Engineer: The target is DNA polymerase/3'-5' exonuclease PolX from Verrucomicrobiota, possibly just one domain of it.

Target sequence: MMEKNDIASVLDEIATFMELTGENPFKIRAYSAGARILENMTEDLGEVIASGKLADIPGLGEALVDKITTLRRDGVLPFHQKLKASIPAGLLEVMQIPGSARRRSARSGRSSPSRISRN

Starting nanobody, numbered sequentially along the chain: QVQLQESGGGVVGPGGSLRLACAFSGRTDSIKAEAWFRQTPGEERDFVAAINTGGGTTSYGDFVEGRFTITRDNAKNTVNLQMNFLKPEDTADYYCAALVLDDGGNYKTYWGQGTQVTVSS

Here is the predicted structure of the unmutated complex.
């Protein structure tokens, strides 16, 4: 179950990838504006979705409401994954964009030696 | 609020060389990566090369095949693209881009106006 600010970050990442691939500026702005709406929301996102009121928020069209709901429920969005796959892998690496396969800081090694609960 | 100015485009014969430069000004401390793209009329943008601000990681489009080299000059706030062994199919408008990480941790892309490279047969 994805948190509100993480969902906003995914929407911003979608907007970035759309810009890199030359997508329609109106669509790009819809995703970045949706991210700002989520970031500025003071209500609990889970409650807003459960009550059916996410669609009532000005600036969130039906497509964005569906994508936000999917991200909240599933933690992953097929549209986002497909769009990310269309970006040259080397460019993602240079940008150090975290992804399902490559989300790691190059410096901090991901061995979990600080995970004392494992031992 | 990053501004980009390309230079170095022109006309060259096949097998020739050109050196493109991109100068960055404004809030350059927020730039995380710089890139070059190219475009011919009616086609999608092609990725040419990218470099992160620390200069340790570079990447190139497959068609480059070792002919181009991207470098960053941190002192001058410039990124250069050395293009060697140019072919007619390299003819395009070349655009530099700055990939800026905003205060919210999200990327924003700034583009230059482009510089034309023509490789005439």
């Amino acid at each position: 179950m994805m948190e509100k600010n993480d969902i906003a970050s995914v929407l911003d990442e979608i907007a970035t990838f759309m810009e890199l691939t030359g997508e329609n500026p109106f669509k790009i702005r819809a995703y970045s504006a949706g991210a700002r709406i989520l970031e500025n929301m003071t209500e609990d996102l889970g409650e807003v979705i459960a009550s059916g009121k996410l669609a009532d928020i000005p600036g969130l069209g039906e497509a964005l409401v569906d994508k936000i709901t999917t991200l909240r429920r599933d933690g992953v969005l097929p549209f986002h994954q497909k769009l990310k796959a269309s970006i040259p892998a080397g460019l993602l690496e240079v940008m150090q964009i975290p992804g399902s396969a490559r989300r790691r800081s190059a410096r901090s090694g991901r061995s979990s030696p600080s995970r004392i609960s494992r031992n | 609020q990053v501004q980009l100015q390309e230079s170095g485009g022109g006309v060259v014969g096949p097998g020739g060389s050109l050196r493109l430069a991109c100068a960055f000004s404004g809030r350059t401390d927020s730039i995380k990566a710089e890139a070059w793209f190219r475009q011919t009329p009616g086609e999608e943008r092609d990725f040419v090369a990218a470099i992160n601000t620390g200069g340790g990681t570079t990447s190139y489009g497959d068609f480059v095949e070792g002919r181009f080299t991207i470098t960053r000059d941190n002192a001058k706030n410039t990124v250069n693209l050395q293009m060697n062994f140019l072919k007619p199919e390299d003819t395009a408008d070349y655009y530099c881009a700055a990939l800026v990480l905003d205060d919210g941790g999200n990327y924003k892309t700034y583009w230059g106006q482009g510089t034309q490279v023509t490789v005439s047969s």

Analyst: Every structure and outcome here is a computed prediction, and none is a measurement.

Engineer: The first candidate is S59→I in the binder's CDR2. The starting design has no reliable pose, so S59 has no known partner. Does this compromise predicted binding?

Analyst: Yes, it compromises it. Isoleucine replaces a small hydroxyl side chain with a branched hydrocarbon, but the placement remains uncertain and no contact explains the loss. We keep the starting design.

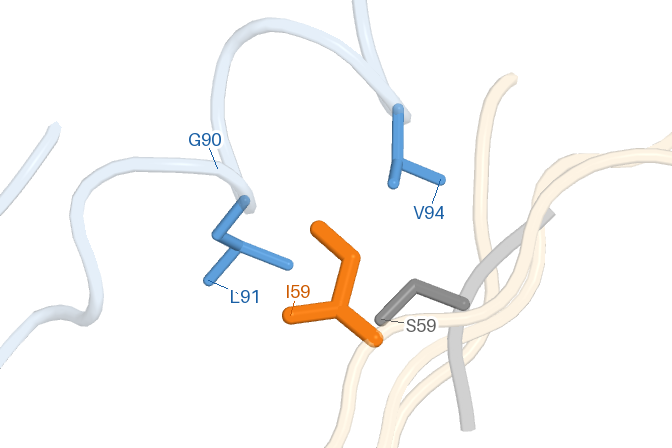
Binder S59→I with target G90, L91 and V94, showing the old side chain in gray, the new one in orange and target residues in blue. The close-ups each come from a single predicted structure, whose polar contacts are dashed; the discussion ignores those that don't recur across predictions.

Engineer: Next come Y107→S and T109→Y together in CDR3, where neither original residue has established contacts. Does the model have this pair gaining or losing affinity?

Analyst: It loses predicted affinity and is dropped. The pair removes an aromatic ring at one position and adds one nearby. With no dependable pose, I can't say which change matters.

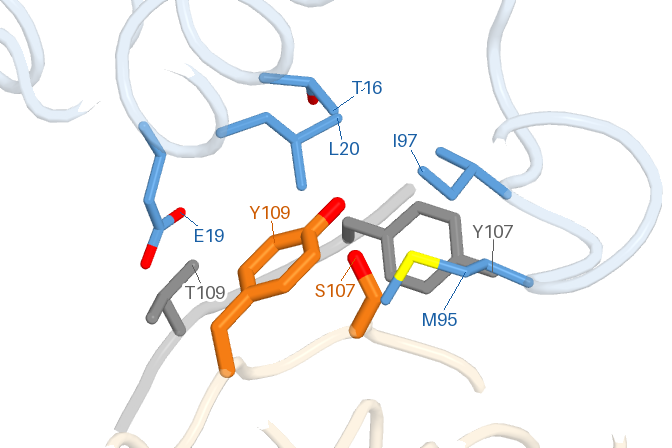
Binder Y107→S and T109→Y with target T16, E19, L20, M95 and I97.

Engineer: Predict the consequence of N106→G for target engagement. This CDR3 asparagine has no assigned partner either.

Analyst: Probably no change in engagement. Glycine removes the amide and makes the backbone more flexible, but neither version docks convincingly, so the tie says little about what the position needs. N106 stays.

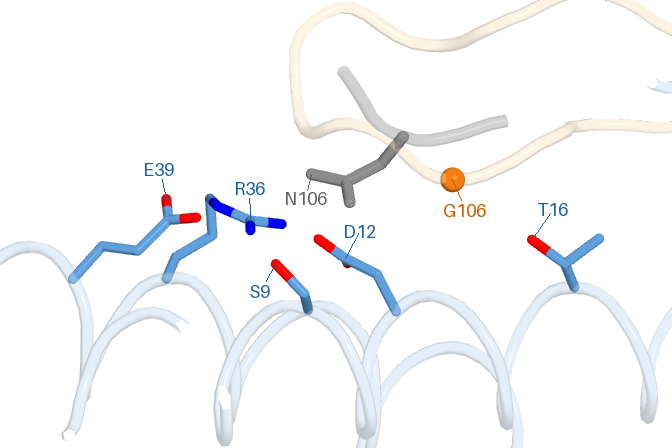
Binder N106→G with target S9, D12, T16, R36 and E39.

Engineer: A50→L enlarges a CDR2 residue whose contacts are likewise unknown. Is the modelled binding weaker or stronger?

Analyst: Weaker, and the pose is still unresolved. Leucine may be too bulky for this spot, though no contacts confirm that. The starting design remains the best design so far.

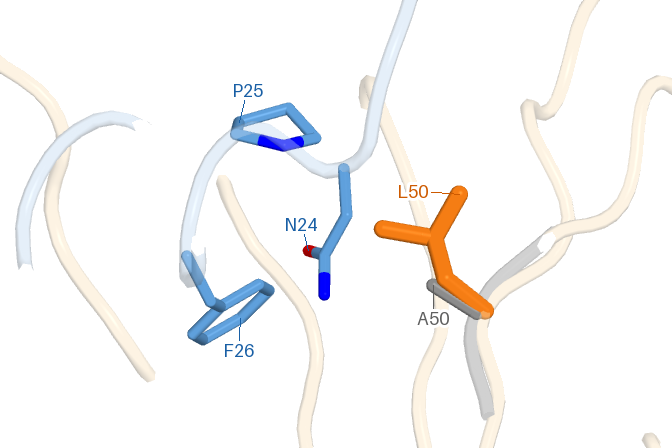
Binder A50→L in superimposed models, with target N24, P25 and F26.

Engineer: Is L101→K likely to hurt the interaction? The leucine is in CDR3, again without a known partner.

Analyst: No, it should actually help, and this becomes the best design so far. The complex now has a credible pose, although K101 makes no consistent contact with the target. Replacing a hydrophobic side chain with a charged one might favor a different loop arrangement, but the contacts don't explain the gain.

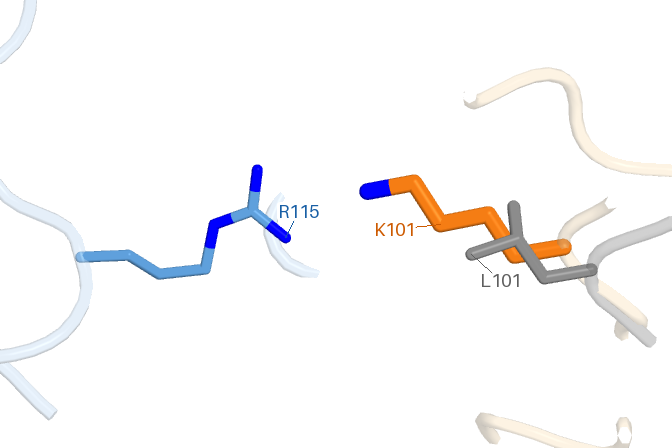
Binder L101→K with target R115.

Engineer: On that background, take K101→R with N106→D. K101 has no regular partner, while N106 hydrogen-bonds to and rests against target S9 and D12. Does the pair compromise predicted binding?

Analyst: Yes, it does, and the pose becomes uncertain again. Arginine preserves the positive charge, whereas aspartate trades a hydrogen-bond donor for a negative charge where the binder meets acidic D12. Repulsion is plausible, but the two substitutions aren't separated. K101 and N106 stay.

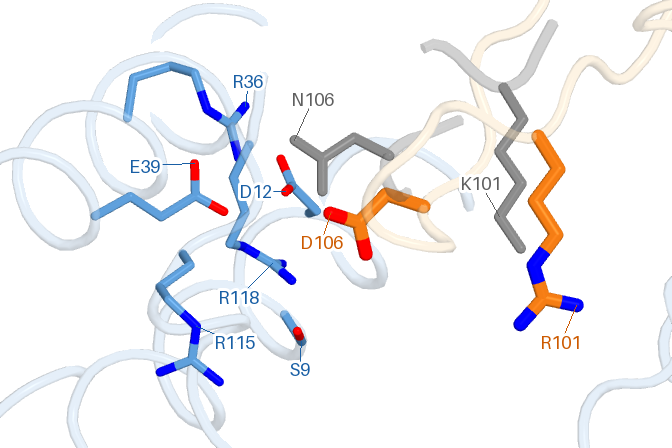
Binder K101→R and N106→D with target S9, D12, R36, E39, R115 and R118.

Engineer: Now Y107→E. The tyrosine's backbone hydrogen-bonds to target T16, while its side chain hydrogen-bonds to the backbone of M95 and lies against M95 and I97. Is affinity expected to rise or fall?

Analyst: It is expected to fall sharply, and no trustworthy pose remains. Tyrosine offers a ring for those hydrophobic side chains and a hydroxyl that can donate to a backbone carbonyl. Glutamate supplies neither, which probably accounts for the loss. We keep Y107.

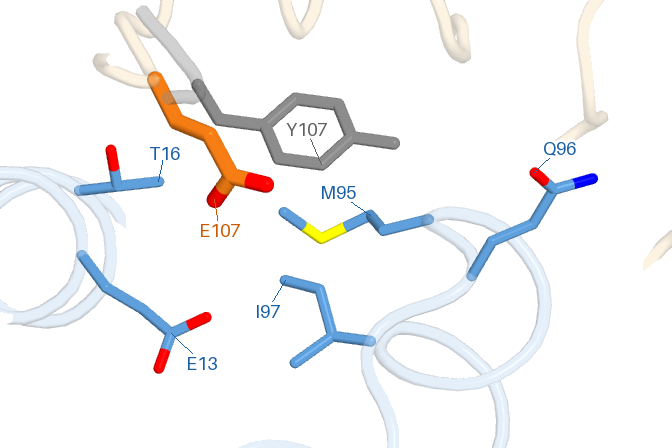
Binder Y107→E overlaid on the earlier pose, with target E13, T16, M95, Q96 and I97.

Engineer: T109 in CDR3 sits against target E19. What do you predict T109→R does to engagement?

Analyst: Probably weaker engagement. Pairing arginine with glutamate sounds attractive, but the candidate has no well-defined pose to support a salt bridge. A long, charged side chain may fit poorly where compact threonine sits. It isn't carried forward.

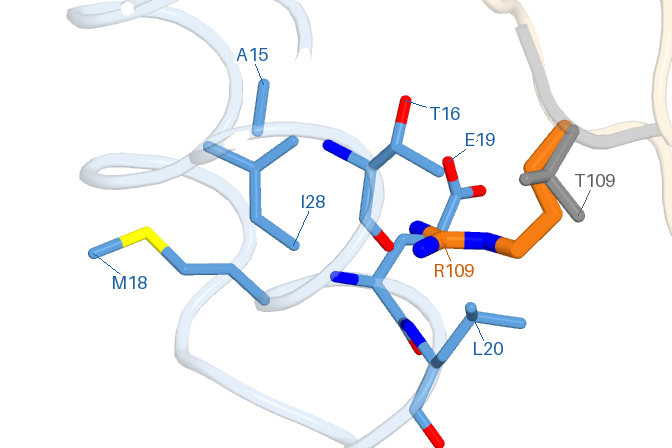
Binder T109→R overlaid on the earlier pose, with target A15, T16, M18, E19, L20 and I28.

Engineer: Then D103→S with T109→I, both in CDR3. D103 has no persistent target contact, and T109 rests on E19. Weaker or stronger in the model?

Analyst: Much stronger, making this the best design so far. The pose shifts, I109 nestles against target T16, E19 and L20, and the binder's framework F37 gains contact with target L91. S103 still has no lasting partner.

Isoleucine keeps threonine's branching while adding nonpolar surface, which plausibly suits L20 and the carbon portions of its neighbors. Removing the charge at 103 could also contribute, so the credit belongs to the pair, and both are kept.

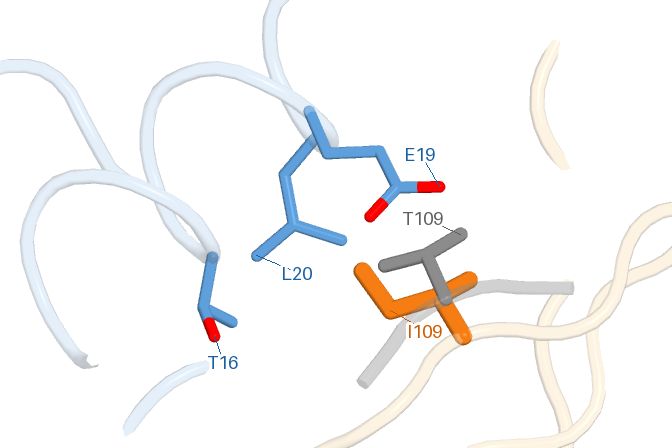
Binder T109→I, from the candidate also carrying D103→S, with target T16, E19 and L20.

Engineer: G55 in CDR2 makes no sustained contact with the target. Is G55→T likely to hurt the interaction?

Analyst: No, it is predicted to help, and T55 joins the best design so far. It only grazes target Q96. Elsewhere, binder N52 gains a hydrogen bond to the backbone of target V94, while binder T57 loses its packing against V94. Threonine restricts the backbone more than glycine does, so it may work by settling the loop into a shape that positions N52.

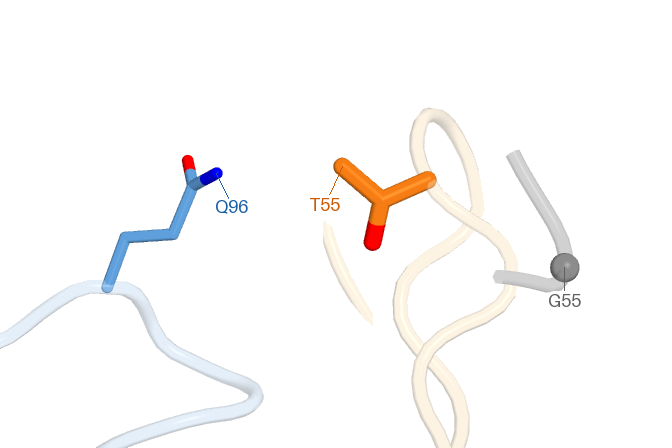
Binder G55→T in superimposed models, with target Q96.

Engineer: K32→E reverses a charge in CDR1, where the lysine has no stable target contact. Does it compromise modelled binding?

Analyst: No, it roughly matches the best design so far. E32 just brushes target Q96, suggesting a peripheral position that tolerates either charge. With no clear gain, K32 stays.

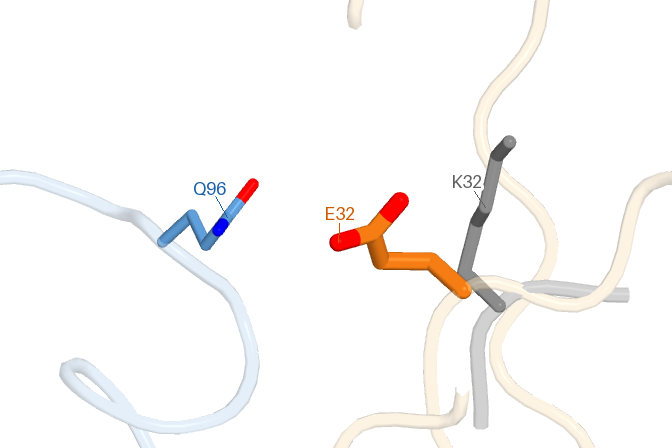
Binder K32→E with target Q96.

Engineer: K108→E makes the same reversal in CDR3, and this lysine also lacks a steady partner. Does it gain or lose predicted affinity?

Analyst: It loses a great deal in the prediction, along with any reliable pose. Direct contacts don't explain that. K108 lies between Y107 and I109, which both touch the target, so it may support their arrangement, or the loop's overall charge may matter. We retain the lysine.

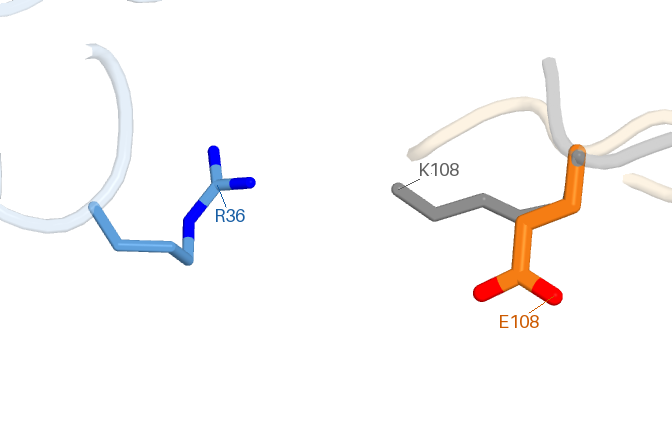
Binder K108→E overlaid on the earlier pose, with target R36.

Engineer: Predict the effect of Y107→V on engagement. The tyrosine still has its hydrogen bonds to target T16 and the M95 backbone, and its packing against M95 and I97.

Analyst: Probably far weaker engagement, so Y107 stays. The pose moves. Valine keeps the backbone hydrogen bond to T16 and touches T16 and M95, but loses the bond to M95 and the contact with I97. Hydrophobicity alone seems insufficient. Tyrosine's reach, ring and hydroxyl together would explain why valine and glutamate both fare badly, and would fit the earlier loss with the serine-containing pair.

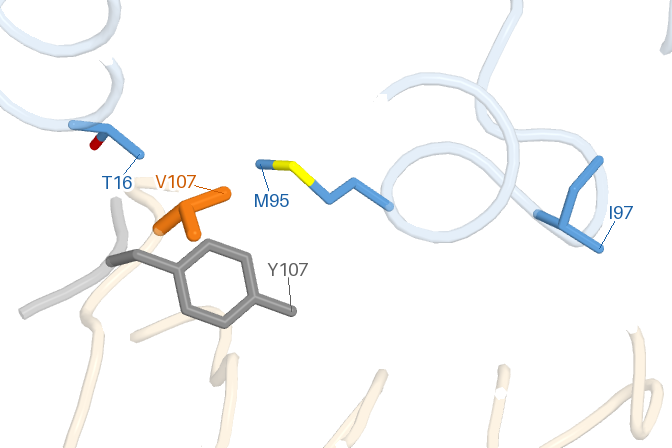
Binder Y107→V with target T16, M95 and I97.

Engineer: Consider N52→S with N106→D. N52 hydrogen-bonds to the backbone of target V94, and N106 hydrogen-bonds to and leans on target D12. Is predicted binding weaker or stronger?

Analyst: Weaker, and both asparagines stay. The shorter S52 only skims V94. D106 still touches D12, but loses the hydrogen bond and puts its negative charge near both D12 and target E39. Either change could be costly. Both candidates containing D106 fare worse, consistent with repulsion, though neither tests it alone.

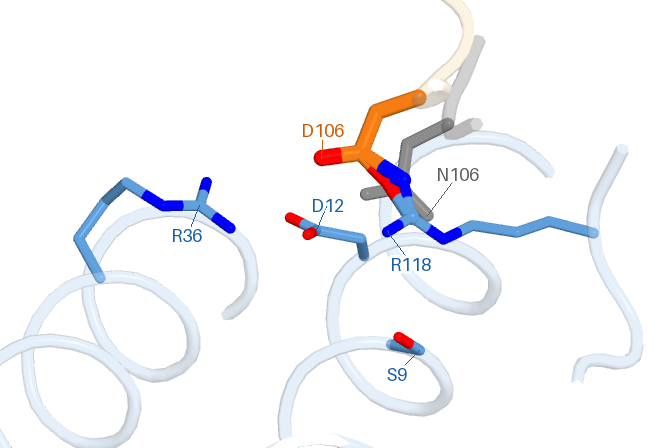
Binder N106→D, from the candidate also carrying N52→S, with target S9, D12, R36 and R118.

Engineer: T57 in CDR2 makes only glancing contact with target E93 and V94. Is T57→Y likely to hurt the interaction?

Analyst: Yes, it likely hurts it badly. Tyrosine does hydrogen-bond to E93 and press against E93 and V94, but the pose shifts. Those local gains don't explain the result; accommodating the large ring may disturb the fit elsewhere. We keep T57.

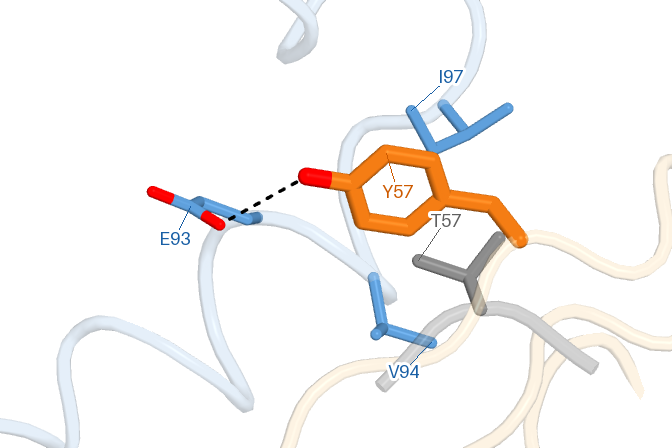
Binder T57→Y with target E93, V94 and I97.

Engineer: A33 in CDR1 lightly touches target V94. Does A33→D compromise predicted binding?

Analyst: Yes, severely, and the model no longer places the binder with confidence. Aspartate adds bulk and charge beside a hydrophobic valine, where it may have to shed water without finding a polar partner. A33 stays.

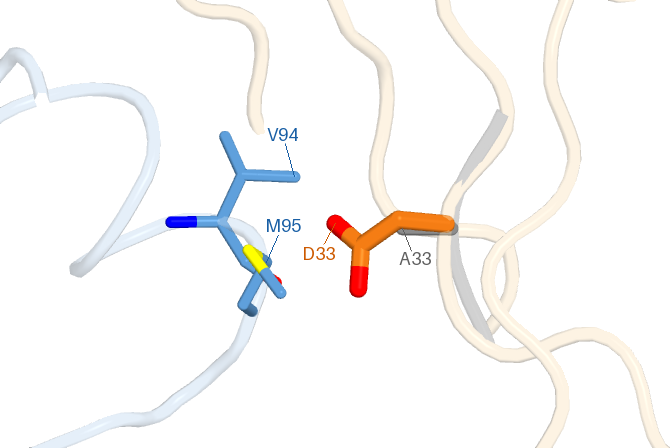
Binder A33→D overlaid on the earlier pose, with target V94 and M95.

Engineer: Which design comes out best overall?

Analyst: The one carrying G55→T, L101→K, D103→S and T109→I. Its predicted binding is far better than the starting design's, and its modelled interface is confident.

Final sequence: QVQLQESGGGVVGPGGSLRLACAFSGRTDSIKAEAWFRQTPGEERDFVAAINTGTGTTSYGDFVEGRFTITRDNAKNTVNLQMNFLKPEDTADYYCAALVKDSGGNYKIYWGQGTQVTVSS

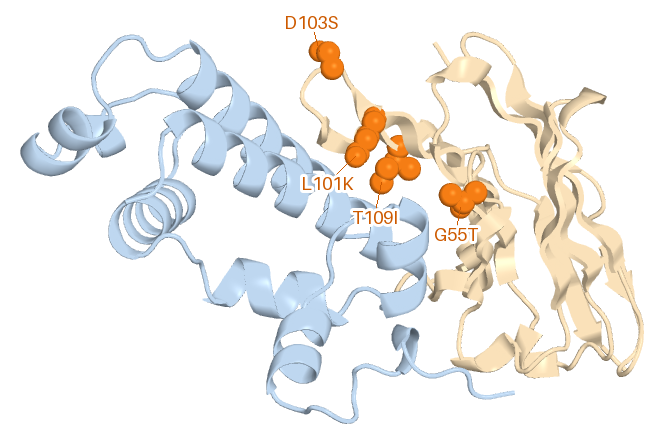
The whole final complex, with the target in pale blue, the binder in pale orange and the side chains that differ from the start as orange spheres.

Engineer: What does this target want from a binder?

Analyst: The predictions favor covering two largely helical stretches of the target, around D12 to G22 and P88 to I97. Binder Y107 bridges them and has the clearest support for needing its particular side chain. Beside it, the favored design has a branched hydrophobic residue at 109 against target E19 and L20, and neutral amides at 106 and 52 for hydrogen bonds to target D12 and the V94 backbone.

Binder F37, F47 and L99 supply nonpolar contacts across target L20, P88, L91 and M95, while framework R45 and W111 hydrogen-bond to the backbone and side chain of target E19, respectively. None of those five is varied here. Small residues remain at binder 50 and 59, against target V94 and G90.

The predictions also favor keeping T55, K101 and K108 despite their having little or no direct contact, along with S103 as part of its pair. They argue against acidic residues at 33, 107 and 108, and probably 106, as well as valine at 107, arginine at 109, and the bulkier tyrosine at 57, leucine at 50 and isoleucine at 59.